# Mutating a minibinder against NusG

The target is the transcription termination/antitermination protein NusG from Bacillota.

Target sequence: MADSAKWYVIHTYSGYENKVANNIETVVENRQMQDQILEVKIPMETVTEIKDNKKRDVERKVFPGYVLVKLAVDVEDGEYVMSDDTWYVIRNTRGVTGFVGPESKPIPLSDEEVLALGVEKRQVEVAYQVGDLVNIIDGPFGDFSGVVEEIDPDKDLVRVTISMFGRETPVEFALDQVELAVD

Starting binder: SNLPQEARDVLFFAMIAFMAAKKLNNEAERRKFERYMRMLERYLSPEDIRELRRLMAAGDLAGFKRKARRLV

A model of the two together, with the target as the first chain:
Amino acid sequence: MADSAKWYVIHTYSGYENKVANNIETVVENRQMQDQILEVKIPMETVTEIKDNKKRDVERKVFPGYVLVKLAVDVEDGEYVMSDDTWYVIRNTRGVTGFVGPESKPIPLSDEEVLALGVEKRQVEVAYQVGDLVNIIDGPFGDFSGVVEEIDPDKDLVRVTISMFGRETPVEFALDQVELAVD
Amino acid sequence: SNLPQEARDVLFFAMIAFMAAKKLNNEAERRKFERYMRMLERYLSPEDIRELRRLMAAGDLAGFKRKARRLV
């Protein structure tokens, strides 16, 4: 049984990214491989577009022809190894031209690269939500309490409105500097 | 495009390493970026490599993406 999961990059024919993602999802369902092929995502970025004198945010592909797959892997001799079945199924999915890596050897993305691409949120552990009363654990505002206004896991930030001397002041903290207040 | 697929893939990974190094100020990702630049020396002119390194040093991700797209 695989005991880790890693993101890998696959190459597709130009313009086939959505079709490949759908095809992989279909194969996963048909072969019941949900425990081996965990996620498929196309790396996207948001850009501001001006059209007809109006601003709007649109998503576009970070780099056309690339699709990301999260795969169950084992560790052998300090390296991540996917099962032969997983490799074969993905490689033979319609529209996939191969795994991306030097000499066609798959290279997993680091945790930092995964975060930078925005394909996963930090999966930690904040026990609080917007609107919750929280305590500040340390720093110059230690022992203060406040209400969570906004949580940005990608930047490791939470904005908390703290009451100081009868005035409400919004202050930003790291996610781990804040804990849910006990009733 | 006249850049082989292997070089395009390395350029893609270099861009990802740049993104990670900039967003998280991560030294390991900076070392990855430099390793990818050395791999690209077989495919790109010294002038192109120098410009990509300059864009990384300047933190100019938008410029890096534009340069990379022109190379592919």

Every structure and outcome here is a computed prediction, so real binding may differ.

## F13W and E29R

Does the starting binder, our first template, benefit from a bigger ring and a reversed charge? Its Phe13 packs against target Val9, Val100 and Leu109, while its Glu29 hydrogen-bonds to target Ser110 beside the acidic Glu112 and Glu113.

The pair is a predicted loss. Arg29 forms a salt bridge with Glu112, but Trp13 loses Val9, and binder Asn26 loses its hydrogen bond to Glu112. Tryptophan may be too bulky, though either mutation could be responsible.

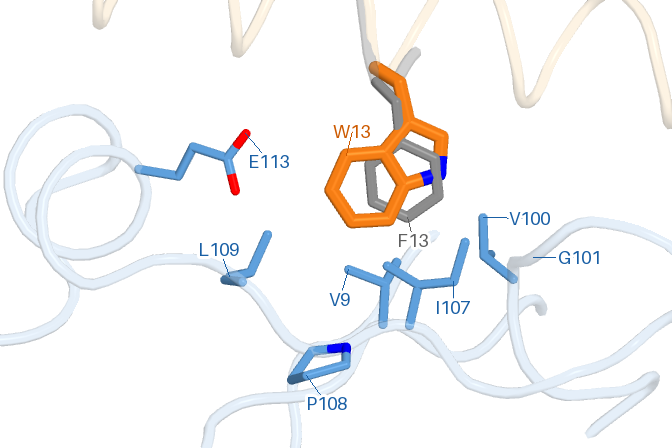
F13W near target Val9, Val100 and Leu109, with the old side chain gray, the new one orange and target residues blue. Here and below, any dashes link polar atoms that lie close in one sampled model; the discussion ignores those that don't recur across predictions.

## K32N

Can asparagine stand in for Lys32, which reaches from the binder's second helix to form a salt bridge with target Glu113?

The swap is computed to be unfavorable. Asn32 makes no lasting contact, probably because it is too short and lacks the charge that suits this acidic patch.

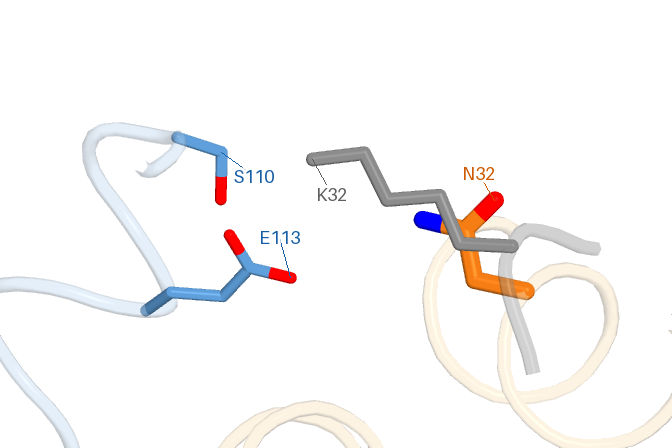
K32N beside target Ser110 and Glu113.

## E29G

What if binder Glu29 loses its side chain, which bonds to target Ser110 but sits near two like charges?

Predicted binding is about the same. Gly29 has no steady hold on the target, and nearby packing thins, while binder Asp9 and Arg69 gain polar contacts. Relief from repulsion may offset what is lost.

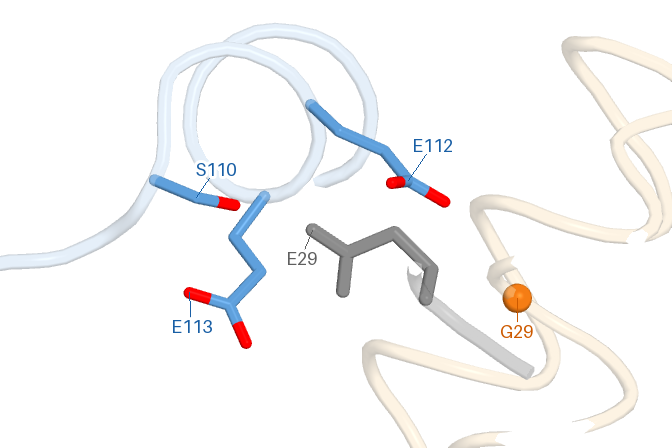
E29G facing target Ser110, Glu112 and Glu113.

## E29N

Would a neutral amide suit target Ser110, Glu112 and Glu113 better than binder Glu29 does?

The prediction hardly moves. Asn29 only grazes Glu112, again suggesting that the glutamate's hydrogen bond and its repulsion roughly cancel.

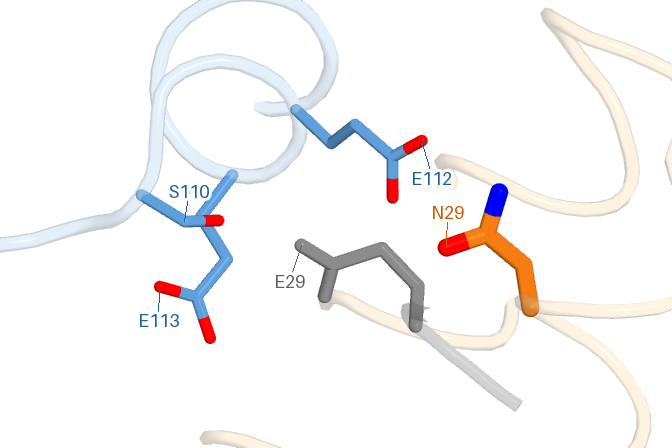
E29N alongside target Ser110, Glu112 and Glu113.

## D9F

How does phenylalanine fare in place of Asp9, a residue on the binder's first helix that hydrogen-bonds to target Tyr66 and touches Val100?

It is predicted to diminish binding. The mutant cannot be placed reliably on the target, so its contacts are unknown. Losing a small hydrogen-bond acceptor is a plausible cause.

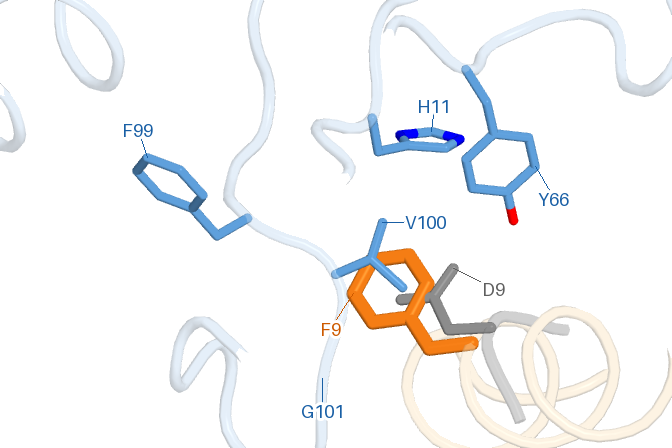
D9F among target His11, Tyr66 and Val100.

## A17S

Does adding a hydroxyl matter at binder Ala17, which just brushes target Glu113?

The mutation is computed to be neutral. Ser17 makes the same glancing contact, so the hydroxyl apparently finds little to do.

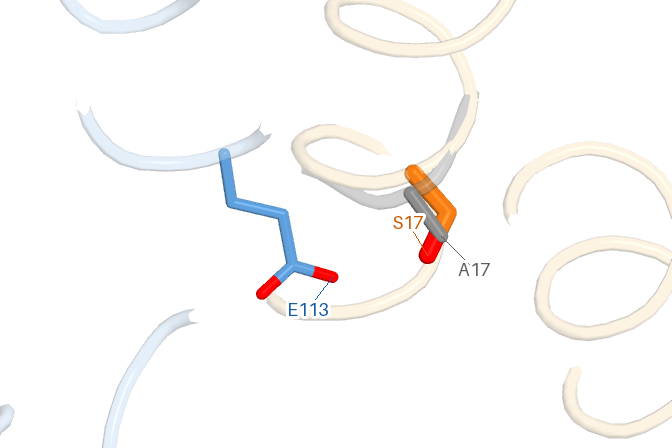
A17S next to target Glu113.

## I16M and E29Y

What do longer side chains do at binder Ile16, which rests on target Glu113 and Leu117, and binder Glu29, the partner of target Ser110?

Together they give a predicted loss. Met16 additionally reaches target Phe63 and Leu109, and Tyr29 hydrogen-bonds to Ser110 and Glu112. However, binder Ala20 loses its packing and Asn26 its hydrogen bond, so the newcomers may be displacing their neighbors.

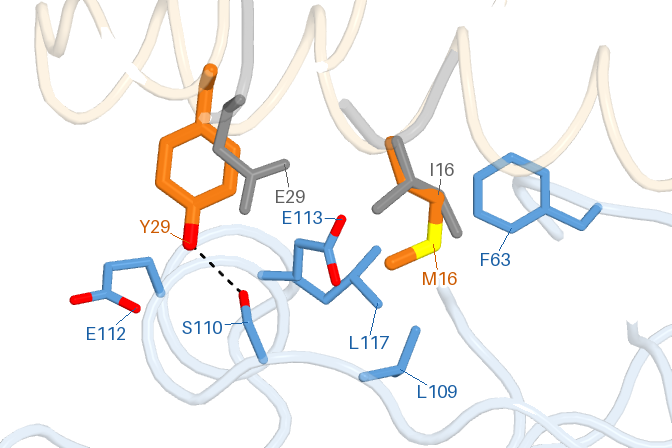
I16M and E29Y with target Phe63, Leu109, Ser110, Glu112, Glu113 and Leu117.

## D9V and E29R

What happens when valine and arginine replace binder Asp9 and Glu29, which hydrogen-bond to target Tyr66 and Ser110 respectively?

The result is a large predicted loss, with no trustworthy bound arrangement. Like D9F, this mutant puts a hydrophobic group at a polar contact. Yet E29R also appears in an earlier unfavorable pair, so the blame cannot be assigned.

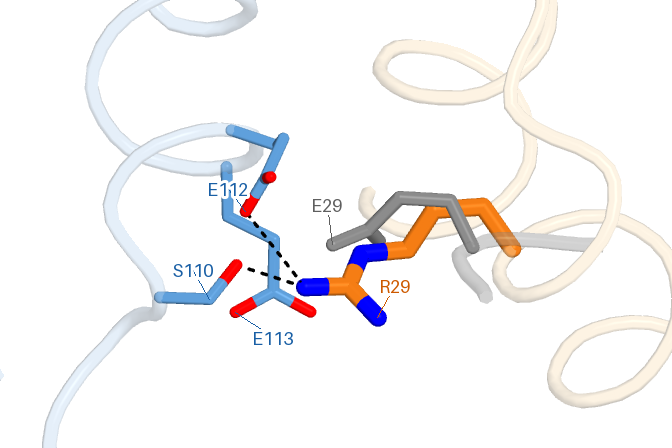
E29R near target Ser110, Glu112 and Glu113.

## R69Y

Can tyrosine do more than Arg69, on the binder's fourth helix, which only skims target Val62?

Computed binding stays level. Tyr69 has no consistent partner, suggesting that this template depends little on the position.

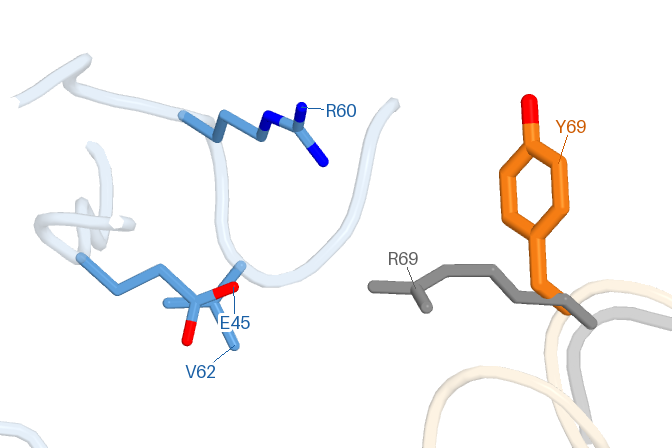
R69Y with target Glu45, Arg60 and Val62.

## I16H

Does histidine fit where binder Ile16 lies against target Glu113 and Leu117?

It is computed to be strongly unfavorable, and the binder's placement becomes uncertain. A rigid polar ring is probably a poor match for a site that takes an aliphatic side chain.

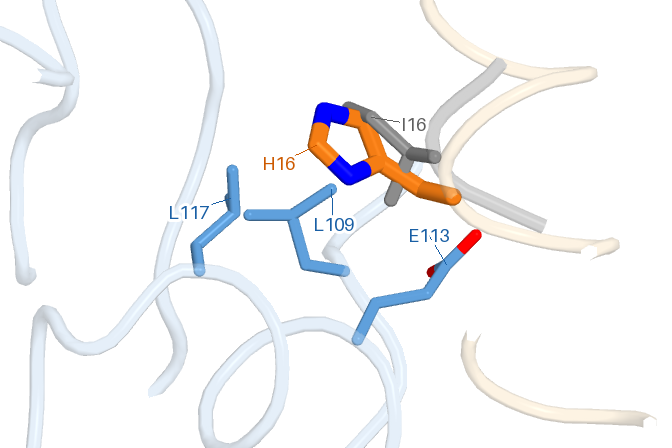
I16H among target Leu109, Glu113 and Leu117.

## F13L

What if leucine replaces binder Phe13 on the hydrophobic patch of target Val9, Val100 and Leu109?

This is a large predicted gain, and the mutant becomes the template. Leu13 keeps only Val100, while binder Asp9 gains a backbone hydrogen bond to target Tyr66. The contacts alone hardly explain so large an effect. Perhaps the smaller side chain lets the helix settle more comfortably, which would also fit the result for the Trp13 mutant.

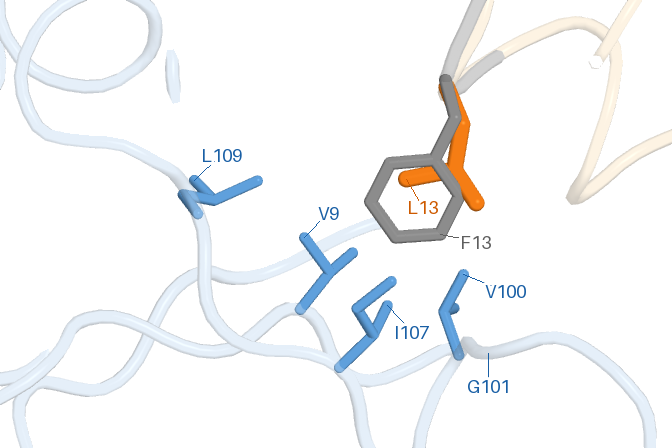
F13L against target Val9, Val100 and Leu109.

## M19W

Is there room for tryptophan at binder Met19, which lies on target Ala116 and Leu117?

The mutation is predicted to diminish binding. Trp19 keeps both partners and adds target Val62, but binder Lys23 loses its hydrogen bond to the backbone of target Leu115, and binder Lys65 ends up near the like-charged target Arg60. The big ring may nudge the binder out of position.

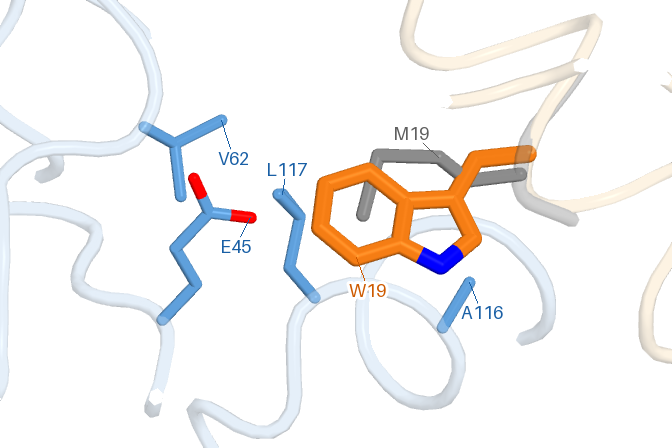
M19W beside target Val62, Ala116 and Leu117.

## I16V and N26S

How does the binder respond to trimming both Ile16, which touches target Glu113 and Leu117, and its loop residue Asn26, which hydrogen-bonds to target Glu112?

The pair is computed to be favorable, and both mutations join the template. Val16 keeps the same partners, while Ser26 barely reaches Glu112. A compact side chain at position 16 may fit more easily, but neither mutation is tested alone.

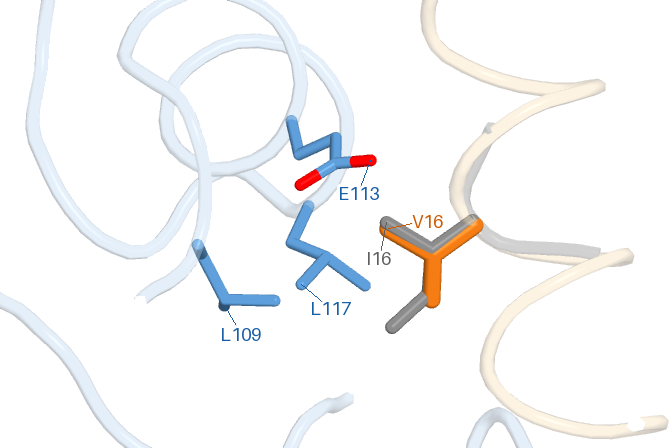
I16V facing target Leu109, Glu113 and Leu117.

## E29M and K67Y

What comes of exchanging two binder charges for methionine and tyrosine? Glu29 bonds to target Ser110 and leans on Glu112 and Glu113, whereas Lys67, on the fourth helix, has no regular target partner.

A predicted loss follows. Met29 keeps the packing without the hydrogen bond, and Tyr67 stays off the interface. Losing that bond is tolerated in E29G and E29N, so the cause is unclear.

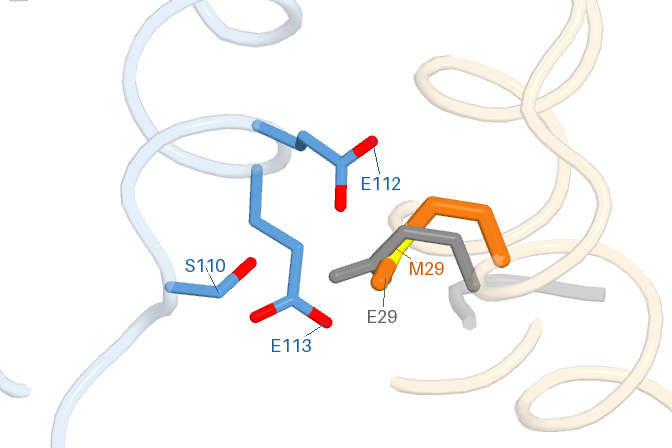
E29M next to target Ser110, Glu112 and Glu113.

## L24F

Would an aromatic ring suit the end of the binder's first helix, where Leu24 meets target Glu112 and Leu115?

The mutation is predicted to boost binding and is carried into the template. Phe24 keeps those contacts and extends to target Asp154. Binder Lys23 now forms a salt bridge with Asp154, and binder Ser26 hydrogen-bonds to Glu112. The ring seems to use spare room at the edge of the site.

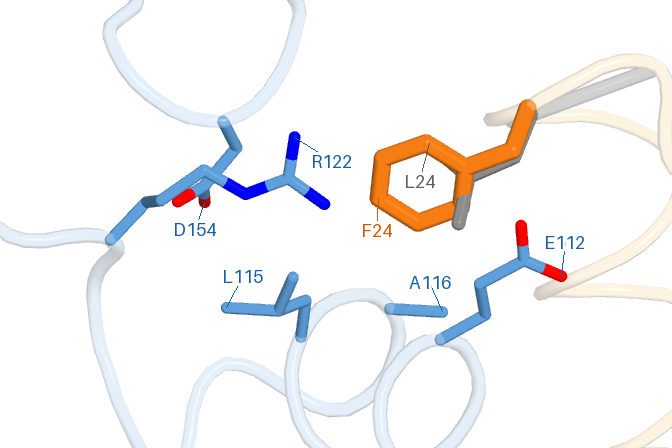
L24F with target Glu112, Leu115 and Asp154.

## Y36M

Does flexible methionine make a difference at Tyr36, on the binder's second helix, which lightly touches target Ile107?

There is no appreciable predicted change. Met36 makes no stable contact, so the original touch probably contributes little.

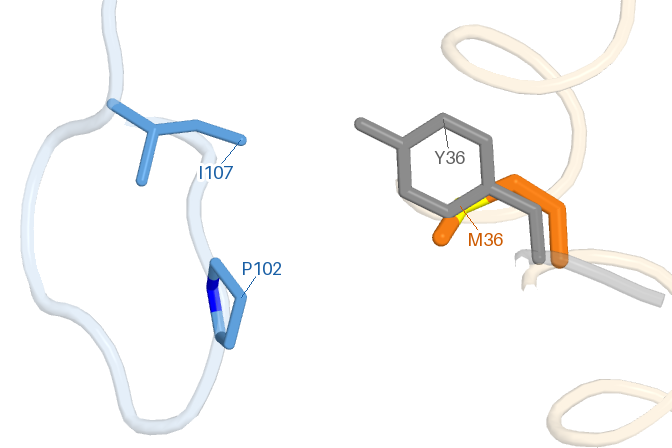
Y36M near target Pro102 and Ile107.

## M39W

What about tryptophan at binder Met39, which in this template only grazes target Pro102?

The computed outcome is a tie, and the template stays. Aromatic rings can stack on proline, but Trp39 remains just as marginal a contact.

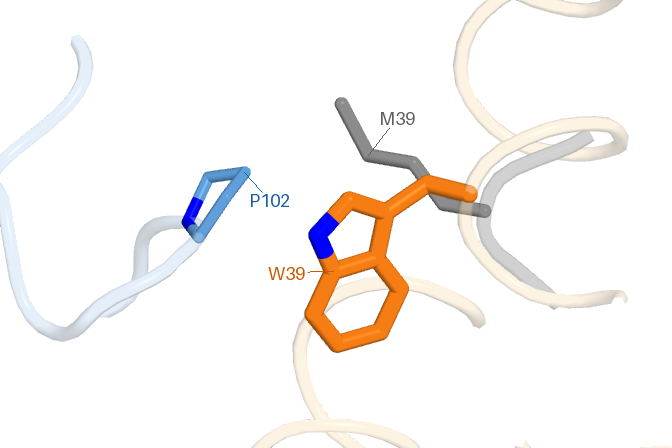
M39W beside target Pro102.

## What NusG wants from a binder

The best design carries F13L, I16V, L24F and N26S, a large predicted gain over the start.

Final binder: SNLPQEARDVLFLAMVAFMAAKKFNSEAERRKFERYMRMLERYLSPEDIRELRRLMAAGDLAGFKRKARRLV

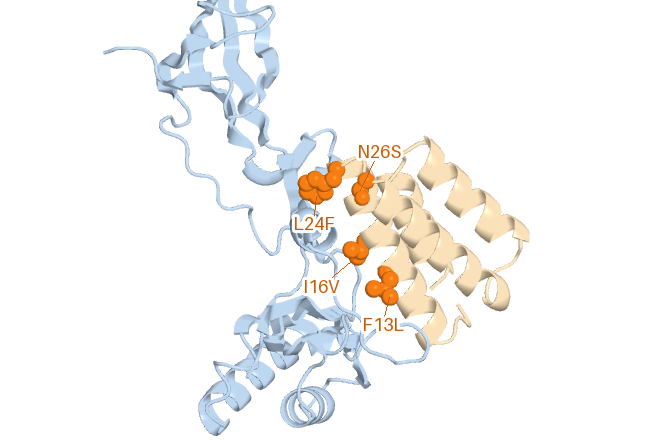
The final complex, with the target pale blue, the binder pale orange and the mutated side chains as orange spheres.

The predictions favor an interface carried by the binder's first helix. Its Phe12 lies on target Val9, Phe63 and Tyr66, with binder Met15 and Met19 extending the hydrophobic face. Modest aliphatic side chains suit the middle: leucine at position 13, and valine or isoleucine at 16. An aromatic ring is favored at 24, where it can reach target Asp154.

Polar contacts surround this face. The predictions favor keeping binder Asp9 by target Tyr66 and binder Lys32 by target Glu113. In the final model, binder Lys23 also pairs with target Asp154, and binder Lys65 and Arg69 with target Glu45. Binder positions 17, 29, 36, 39 and 69 tolerate the single mutations tried.

The changes to avoid in the binder are hydrophobic residues at 9, histidine at 16, tryptophan at 19 and loss of the charge at 32. In the middle of this interface, a side chain that touches more of the target can still lower predicted binding, probably because it disturbs the contacts around it.